User: The target is a DUF5753 domain-containing protein from Streptomyces: MQQGTHHFVLTLQQQTPGGAIALATFANGCTPQPGQTRADVYADLLEAVTYQDPALKGANVIFFALERNEL

The starting binder is a nanobody: QLQLVESGGGLVQAGGSLRLSCTASGSTNNMGWFRQGPGKEREFVAVINSDNGDTYYVDSVKGRFTISRDNAKNTLYLQMNSLKSEDTAVYYCAAVRQNPDDFSLYWGKGTRVTVSS

Here is the predicted structure of the unmutated complex.
Amino acid sequence: MQQGTHHFVLTLQQQTPGGAIALATFANGCTPQPGQTRADVYADLLEAVTYQDPALKGANVIFFALERNEL
Amino acid sequence: QLQLVESGGGLVQAGGSLRLSCTASGSTNNMGWFRQGPGKEREFVAVINSDNGDTYYVDSVKGRFTISRDNAKNTLYLQMNSLKSEDTAVYYCAAVRQNPDDFSLYWGKGTRVTVSS
């Protein structure tokens, strides 16, 4: 089974209506298309995450890592 | 590779209605629509959760657009009523697919909607 070529971690932060801080972290394999920059992949992943969880639209990104999966 | 094929776009007068369709070649997670108007960035329109049917819309289309999915046909719909000139755009079907090796948003080629005043 083919693994993704990269692995990402993306953490979003929101302030709740009560003033508390909520964090959501996503981690998964992914395979950038040829020619994509790190910035392109960041934008694509952020859009995918907020599409999967629309409540996170507009949240602050406080952490992003993108590394090759191969060690 | 997931393929998404849209149809149903066309020219319509303001106040009119159109129904867009999108057929997916395989299973997906959340599925929905984005649009890109002339000279504008692509924007979110609506999404439906593939498991429980929960929906979410951008504020500008709430009450006018209805997203739905026929899981048996693997087909997504967008019913667009009370169309306005600002709804003129290329509408893209989009779907998330997530498994341990891949988390990606997939896109169709788009279908054009033109709303004349």

Where do they meet?

Expert: The site spans a target helix carrying E47, A48, Y51 and Q52, strands carrying F8 and N28, and nearby loops. Numbering is sequential along each chain, not an antibody scheme. None of these binders has been made or tested, so structures and binding effects alike are predictions.

User: Call the best design so far the template. Binder L105, in the CDR3 loop, rests against target E47, A48 and Y51. Does L to I at position 105 strengthen the binder's hold?

Expert: No, predicted binding gets weaker. The candidate has no reliable pose, so its contacts are unknown. Isoleucine branches nearer the backbone and may fit the helix less well.

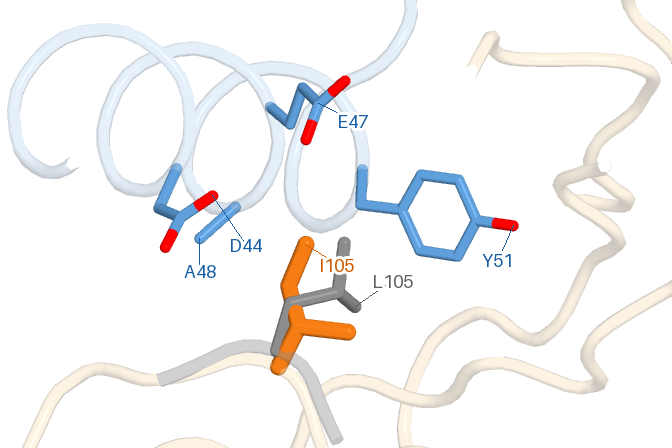
L to I at position 105 near target E47, A48 and Y51, with the old side chain gray, the new one orange and target residues blue. These views use one predicted model apiece and draw its polar contacts as dashes; some don't hold up in repeat predictions, and the text doesn't count them.

User: Binder Q98 hydrogen-bonds to target N28. Does Q to V at position 98 leave the target bound more firmly?

Expert: Yes, more firmly in the prediction, and this becomes the template. V98 only grazes N28, but binder D101 gains contact with target Q2, and binder F103 with target F26. Valine may help by shaping the loop.

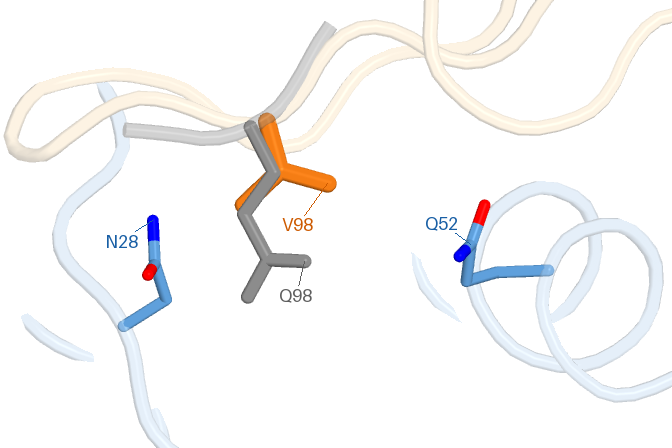
Q to V at position 98, with target N28 and Q52.

User: Binder D101 touches target Q2 and Q3 and has a backbone hydrogen bond to T31. Binder F103 lies against target F8, F26, N28, A48, V49 and Q52. Do D to G at position 101 and F to G at position 103 make a better or a worse binder?

Expert: A far worse binder is predicted, with no dependable pose. Losing the ring and loosening the loop could both matter, but their effects cannot be separated here.

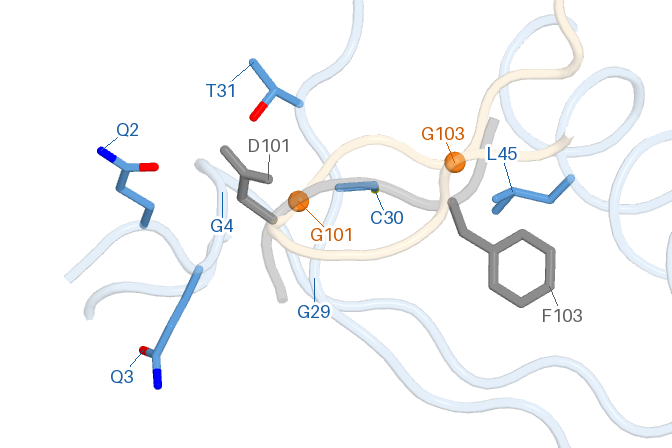
D to G at position 101 and F to G at position 103, with target Q2, Q3, T31 and L45.

User: Binder V47, just before CDR2, contacts target Y51 and P54. Does V to Y at position 47 strengthen binding?

Expert: No, computed binding gets much weaker, and the binder cannot be placed with confidence. Tyrosine is probably too bulky this close to the helix.

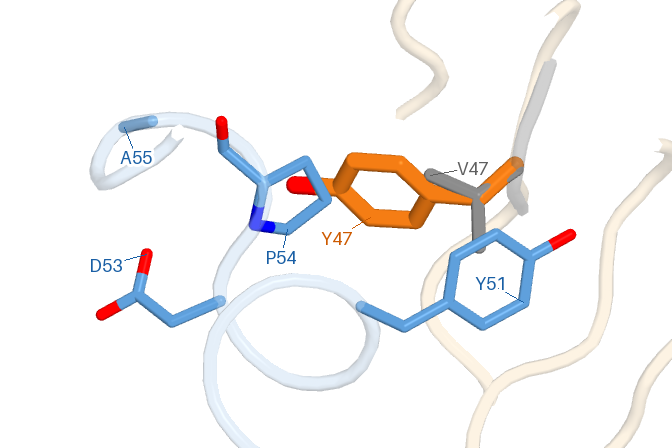
V to Y at position 47, overlaid on the template's pose, with target Y51 and P54.

User: Binder A94, at the base of CDR3, touches target Y51. Is the target held more firmly with A to Y at position 94?

Expert: No, far less firmly, according to the prediction. No trustworthy pose emerges, but the large ring plausibly takes space that Y51 needs.

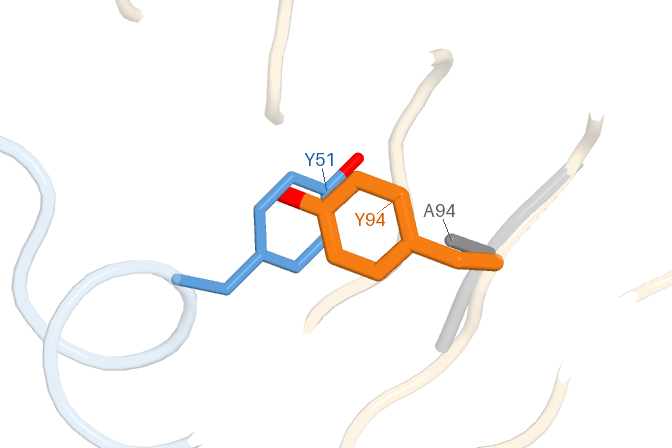
A to Y at position 94, overlaid on the template's pose, with target Y51.

User: Binder V96 sits against target Y51 and Q52, while binder D101 meets target Q2, Q3 and T31. Is the binder better or worse with V to D at position 96 and D to V at position 101?

Expert: Much worse in the prediction, with its placement uncertain. Burying a charge beside Y51 could be costly, though either mutation may contribute.

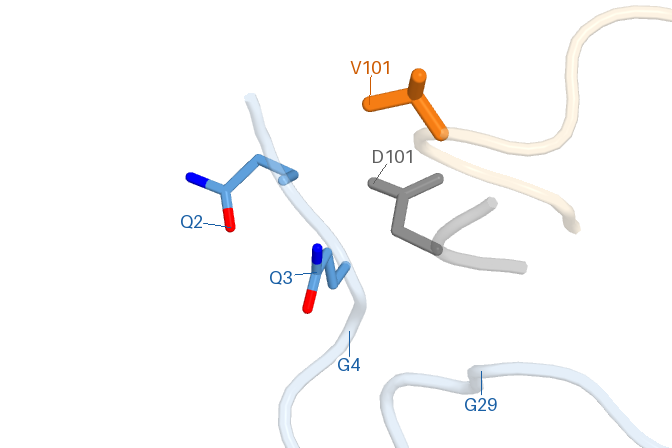
D to V at position 101, overlaid on the template's pose, with target Q2, Q3, G4 and G29.

User: Starting from those same D101 contacts, does D to Y at position 101 strengthen the hold?

Expert: Yes, it strengthens predicted binding, and the template now carries V98 and Y101. The tyrosine touches target Q2 and Q3, though the backbone bond to T31 is lost. Its ring may give those glutamines a broader surface to lie against.

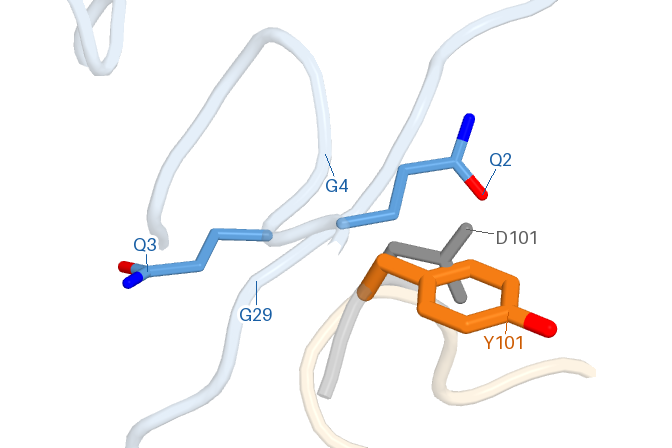
D to Y at position 101, with target Q2, Q3, G4 and G29.

User: Binder V47 still meets target Y51 and P54. Does V to I at position 47 leave the target more firmly bound?

Expert: No, less firmly, as modelled. I47 keeps both contacts, but binder F44 loses touch with Y51, and binder N30 and A46 lose backbone hydrogen bonds to target Q52 and Y51, respectively. Even one extra carbon seems to nudge the helix away.

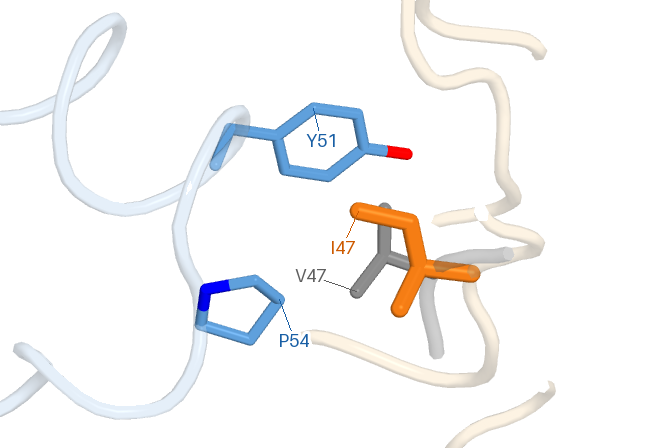
V to I at position 47, with target Y51 and P54.

User: Binder N30, in CDR1, hydrogen-bonds to the backbone of target Y51 and Q52, and also meets Q52 through packing and its own backbone. Does N to L at position 30 make a better or a worse binder?

Expert: A far worse one is expected, and no pose is convincing. Leucine's side chain cannot form hydrogen bonds, which probably removes an anchor on the helix.

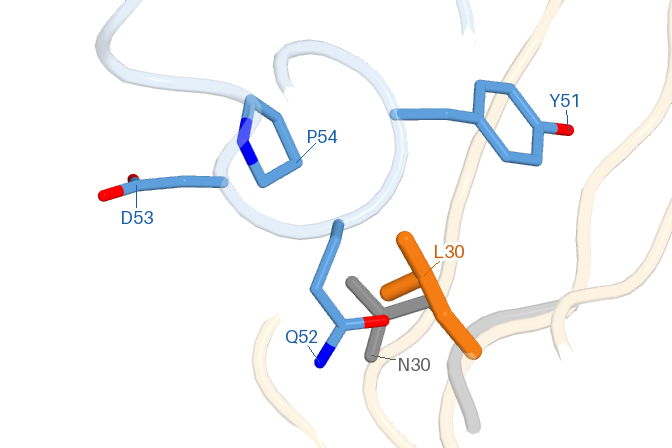
N to L at position 30, overlaid on the template's pose, with target Y51 and Q52.

User: Binder D102 has a backbone hydrogen bond to target N28. Does D to N at position 102 strengthen binding?

Expert: No, predicted binding weakens. N102 keeps that bond and adds one to the backbone of target Q2, while a backbone bond with target G29 passes from binder P100 to F103. These contacts do not explain the decline.

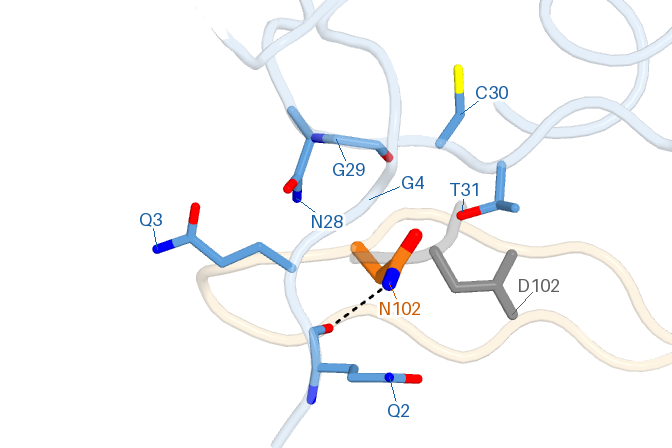
D to N at position 102, with target Q2, N28, G29 and T31.

User: Binder V98 only brushes target N28. Is the target bound more firmly with V to A at position 98?

Expert: No, far less firmly in the prediction, with no reliable pose. So faint a contact hardly accounts for that. Perhaps the loop needs more bulk than alanine offers, with branched valine supporting it better than flexible glutamine.

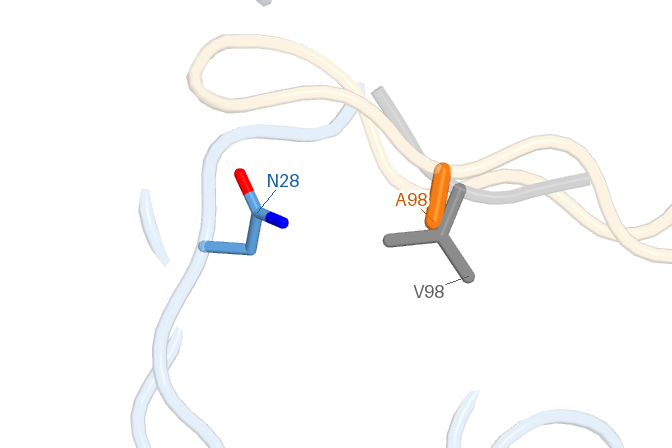
V to A at position 98, with target N28.

User: Binder V96 contacts target Y51 and Q52, and binder S104 just reaches target A48. Do V to L at position 96 and S to R at position 104 make the binder better or worse?

Expert: Better, as predicted, and both join the template. L96 touches target A48 as well as Y51 and Q52, while R104 hydrogen-bonds to the backbone of target T31 and lies against Q33. Binder Y101 gains a backbone bond to T31, and contacts along the helix rearrange, with gains and losses. Fuller packing and longer reach may both help, but neither mutation can be credited alone.

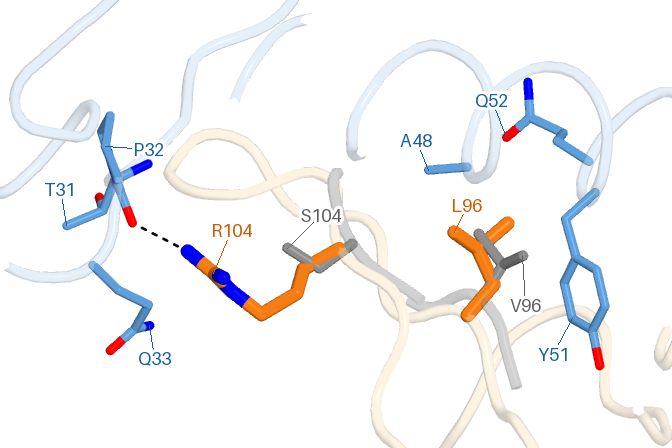
V to L at position 96 and S to R at position 104, with target T31, Q33, A48, Y51 and Q52.

User: Binder D102 now bonds to the backbone of target T31 as well as to N28. Does D to Y at position 102 strengthen the hold?

Expert: No, computed binding gets much weaker. Y102 rests against T31 but makes neither hydrogen bond. Since asparagine also falls short, both aspartate's size and its charge may matter.

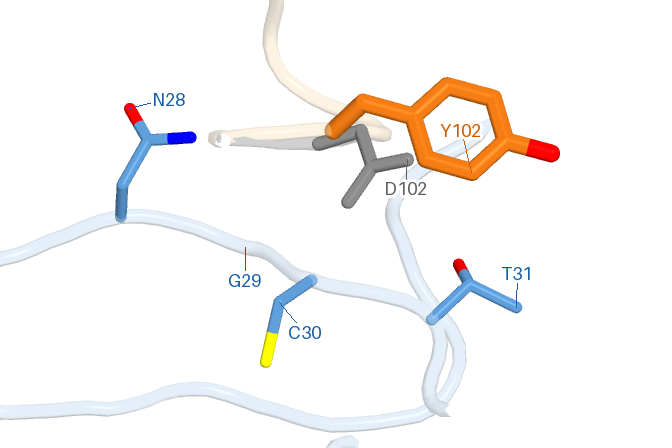
D to Y at position 102, with target N28, G29, C30 and T31.

User: Binder Y101 touches target Q2 and Q3, and its backbone bonds to T31. Does Y to F at position 101 leave the target more firmly bound?

Expert: No, about as firmly in the prediction, so the template keeps Y101. F101 retains those contacts and adds a backbone bond with target C30. The ring appears to matter more than the hydroxyl.

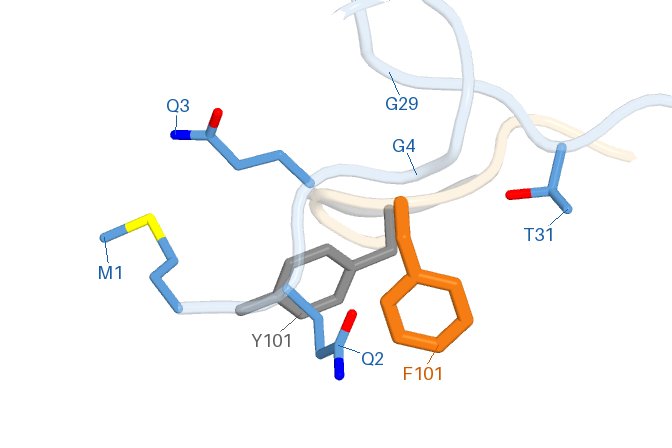
Y to F at position 101, with target Q2, Q3 and T31.

User: Binder F103 nestles among target F8, N28, A48, V49 and Q52. Does F to L at position 103 give a better or a worse binder?

Expert: A worse one, as modelled. L103 loses Q52 and keeps the rest, while binder Y101 picks up target G4. Leucine probably fills the space between helix and strands less completely.

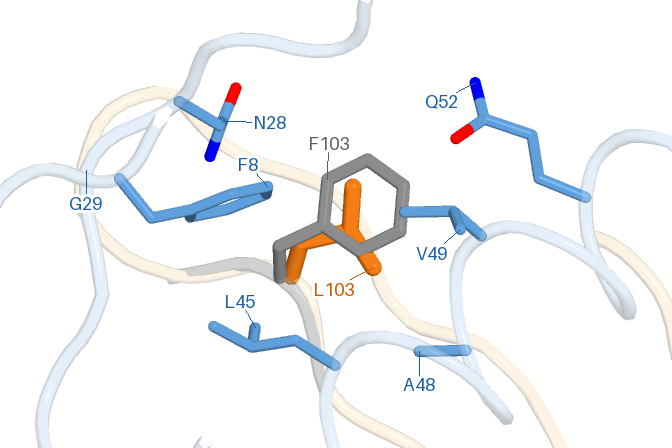
F to L at position 103, with target F8, N28, A48, V49 and Q52.

User: Binder N99 has a backbone bond to target N28, and binder Y101 meets target Q2, Q3 and T31. Do N to R at position 99 and Y to R at position 101 strengthen binding?

Expert: No, predicted binding gets far weaker. R99 only skims target N28 and G29, and R101 keeps Q2 and Q3 but loses T31. Despite some gains elsewhere, binder L96 loses target Y51 and binder D102 its bond to N28. Two long, positive side chains may distort the loop, though their separate roles are unclear.

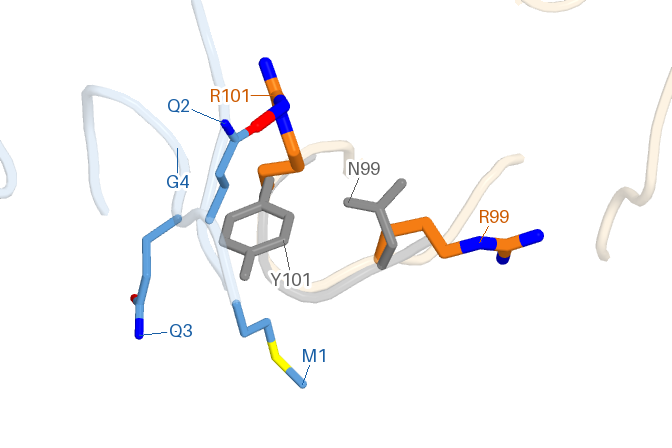
N to R at position 99 and Y to R at position 101, with target M1, Q2, Q3 and G4.

User: Binder N99 bonds to target N28, and binder F103 sits between the target's helix and strands. Is the binder better or worse with N to T at position 99 and F to K at position 103?

Expert: Far worse, by prediction. T99 keeps the backbone bond, though binder D102 loses its own to N28. K103 touches target N28 and A48 and hydrogen-bonds to Q52, but loses F8 and V49. A charge likely suits this largely nonpolar pocket poorly, although threonine may contribute too.

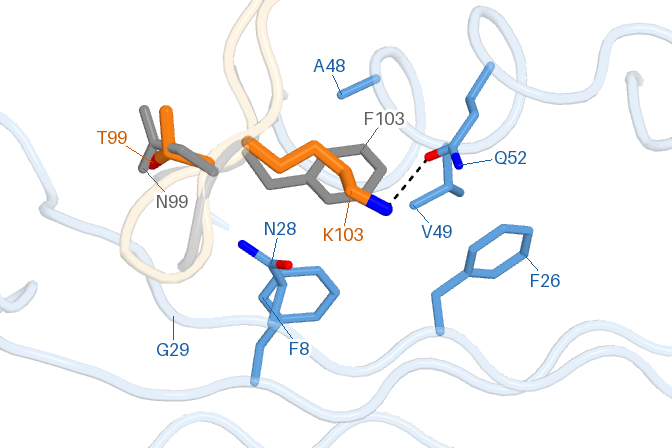
N to T at position 99 and F to K at position 103, with target F8, N28, A48, V49 and Q52.

User: Binder P100 lightly touches target Q3, N28 and G29. Does P to L at position 100 leave the target more firmly bound?

Expert: No, less firmly, as computed. L100 contacts target M1 instead. Proline's rigidity may be worth more to the loop than that new contact.

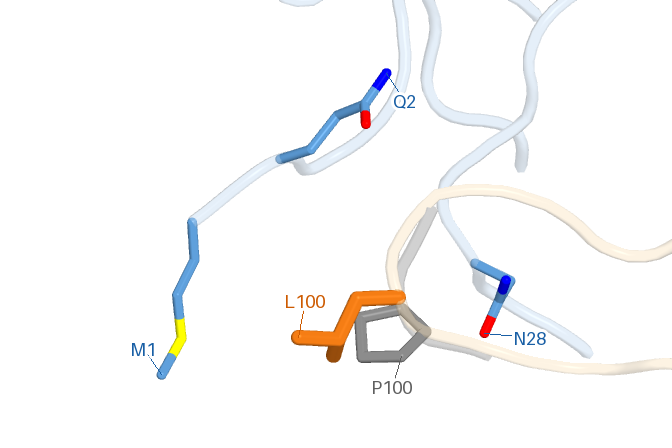
P to L at position 100, with target M1, Q2 and N28.

User: Which candidate is best overall?

Expert: The one combining Q to V at position 98, D to Y at position 101, V to L at position 96 and S to R at position 104. It is predicted to bind far better than the start, with a confidently modelled interface.

Its sequence is: QLQLVESGGGLVQAGGSLRLSCTASGSTNNMGWFRQGPGKEREFVAVINSDNGDTYYVDSVKGRFTISRDNAKNTLYLQMNSLKSEDTAVYYCAALRVNPYDFRLYWGKGTRVTVSS

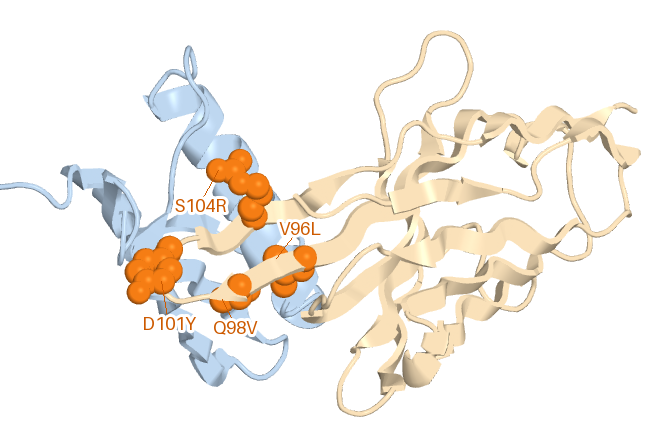
The whole final complex, with the target pale blue, the binder pale orange and side chains that differ from the start as orange spheres.

User: What does this target want from a binder?

Expert: The predictions favor a close, mostly nonpolar fit around target Y51, supplied by binder F34, F44, V47, L96 and L105, with binder N30 hydrogen-bonding to the helix backbone. Position 94 does better small, and position 47 does better as valine than as either larger residue tried.

In CDR3, they favor phenylalanine at 103 between helix and strands, an aromatic ring at 101 against target Q2 and Q3, and aspartate at 102 beside target N28 and T31. Binder L96 and R104 are favored as a pair, while V98 and P100 probably support the loop's shape.

They argue against crowding the helix, removing the polar side chain at 30, trimming 98 to alanine or putting tyrosine at 102. On the less direct evidence of paired mutations, they also disfavor glycines at 101 and 103, arginines at 99 and 101, and charges at 96 or 103.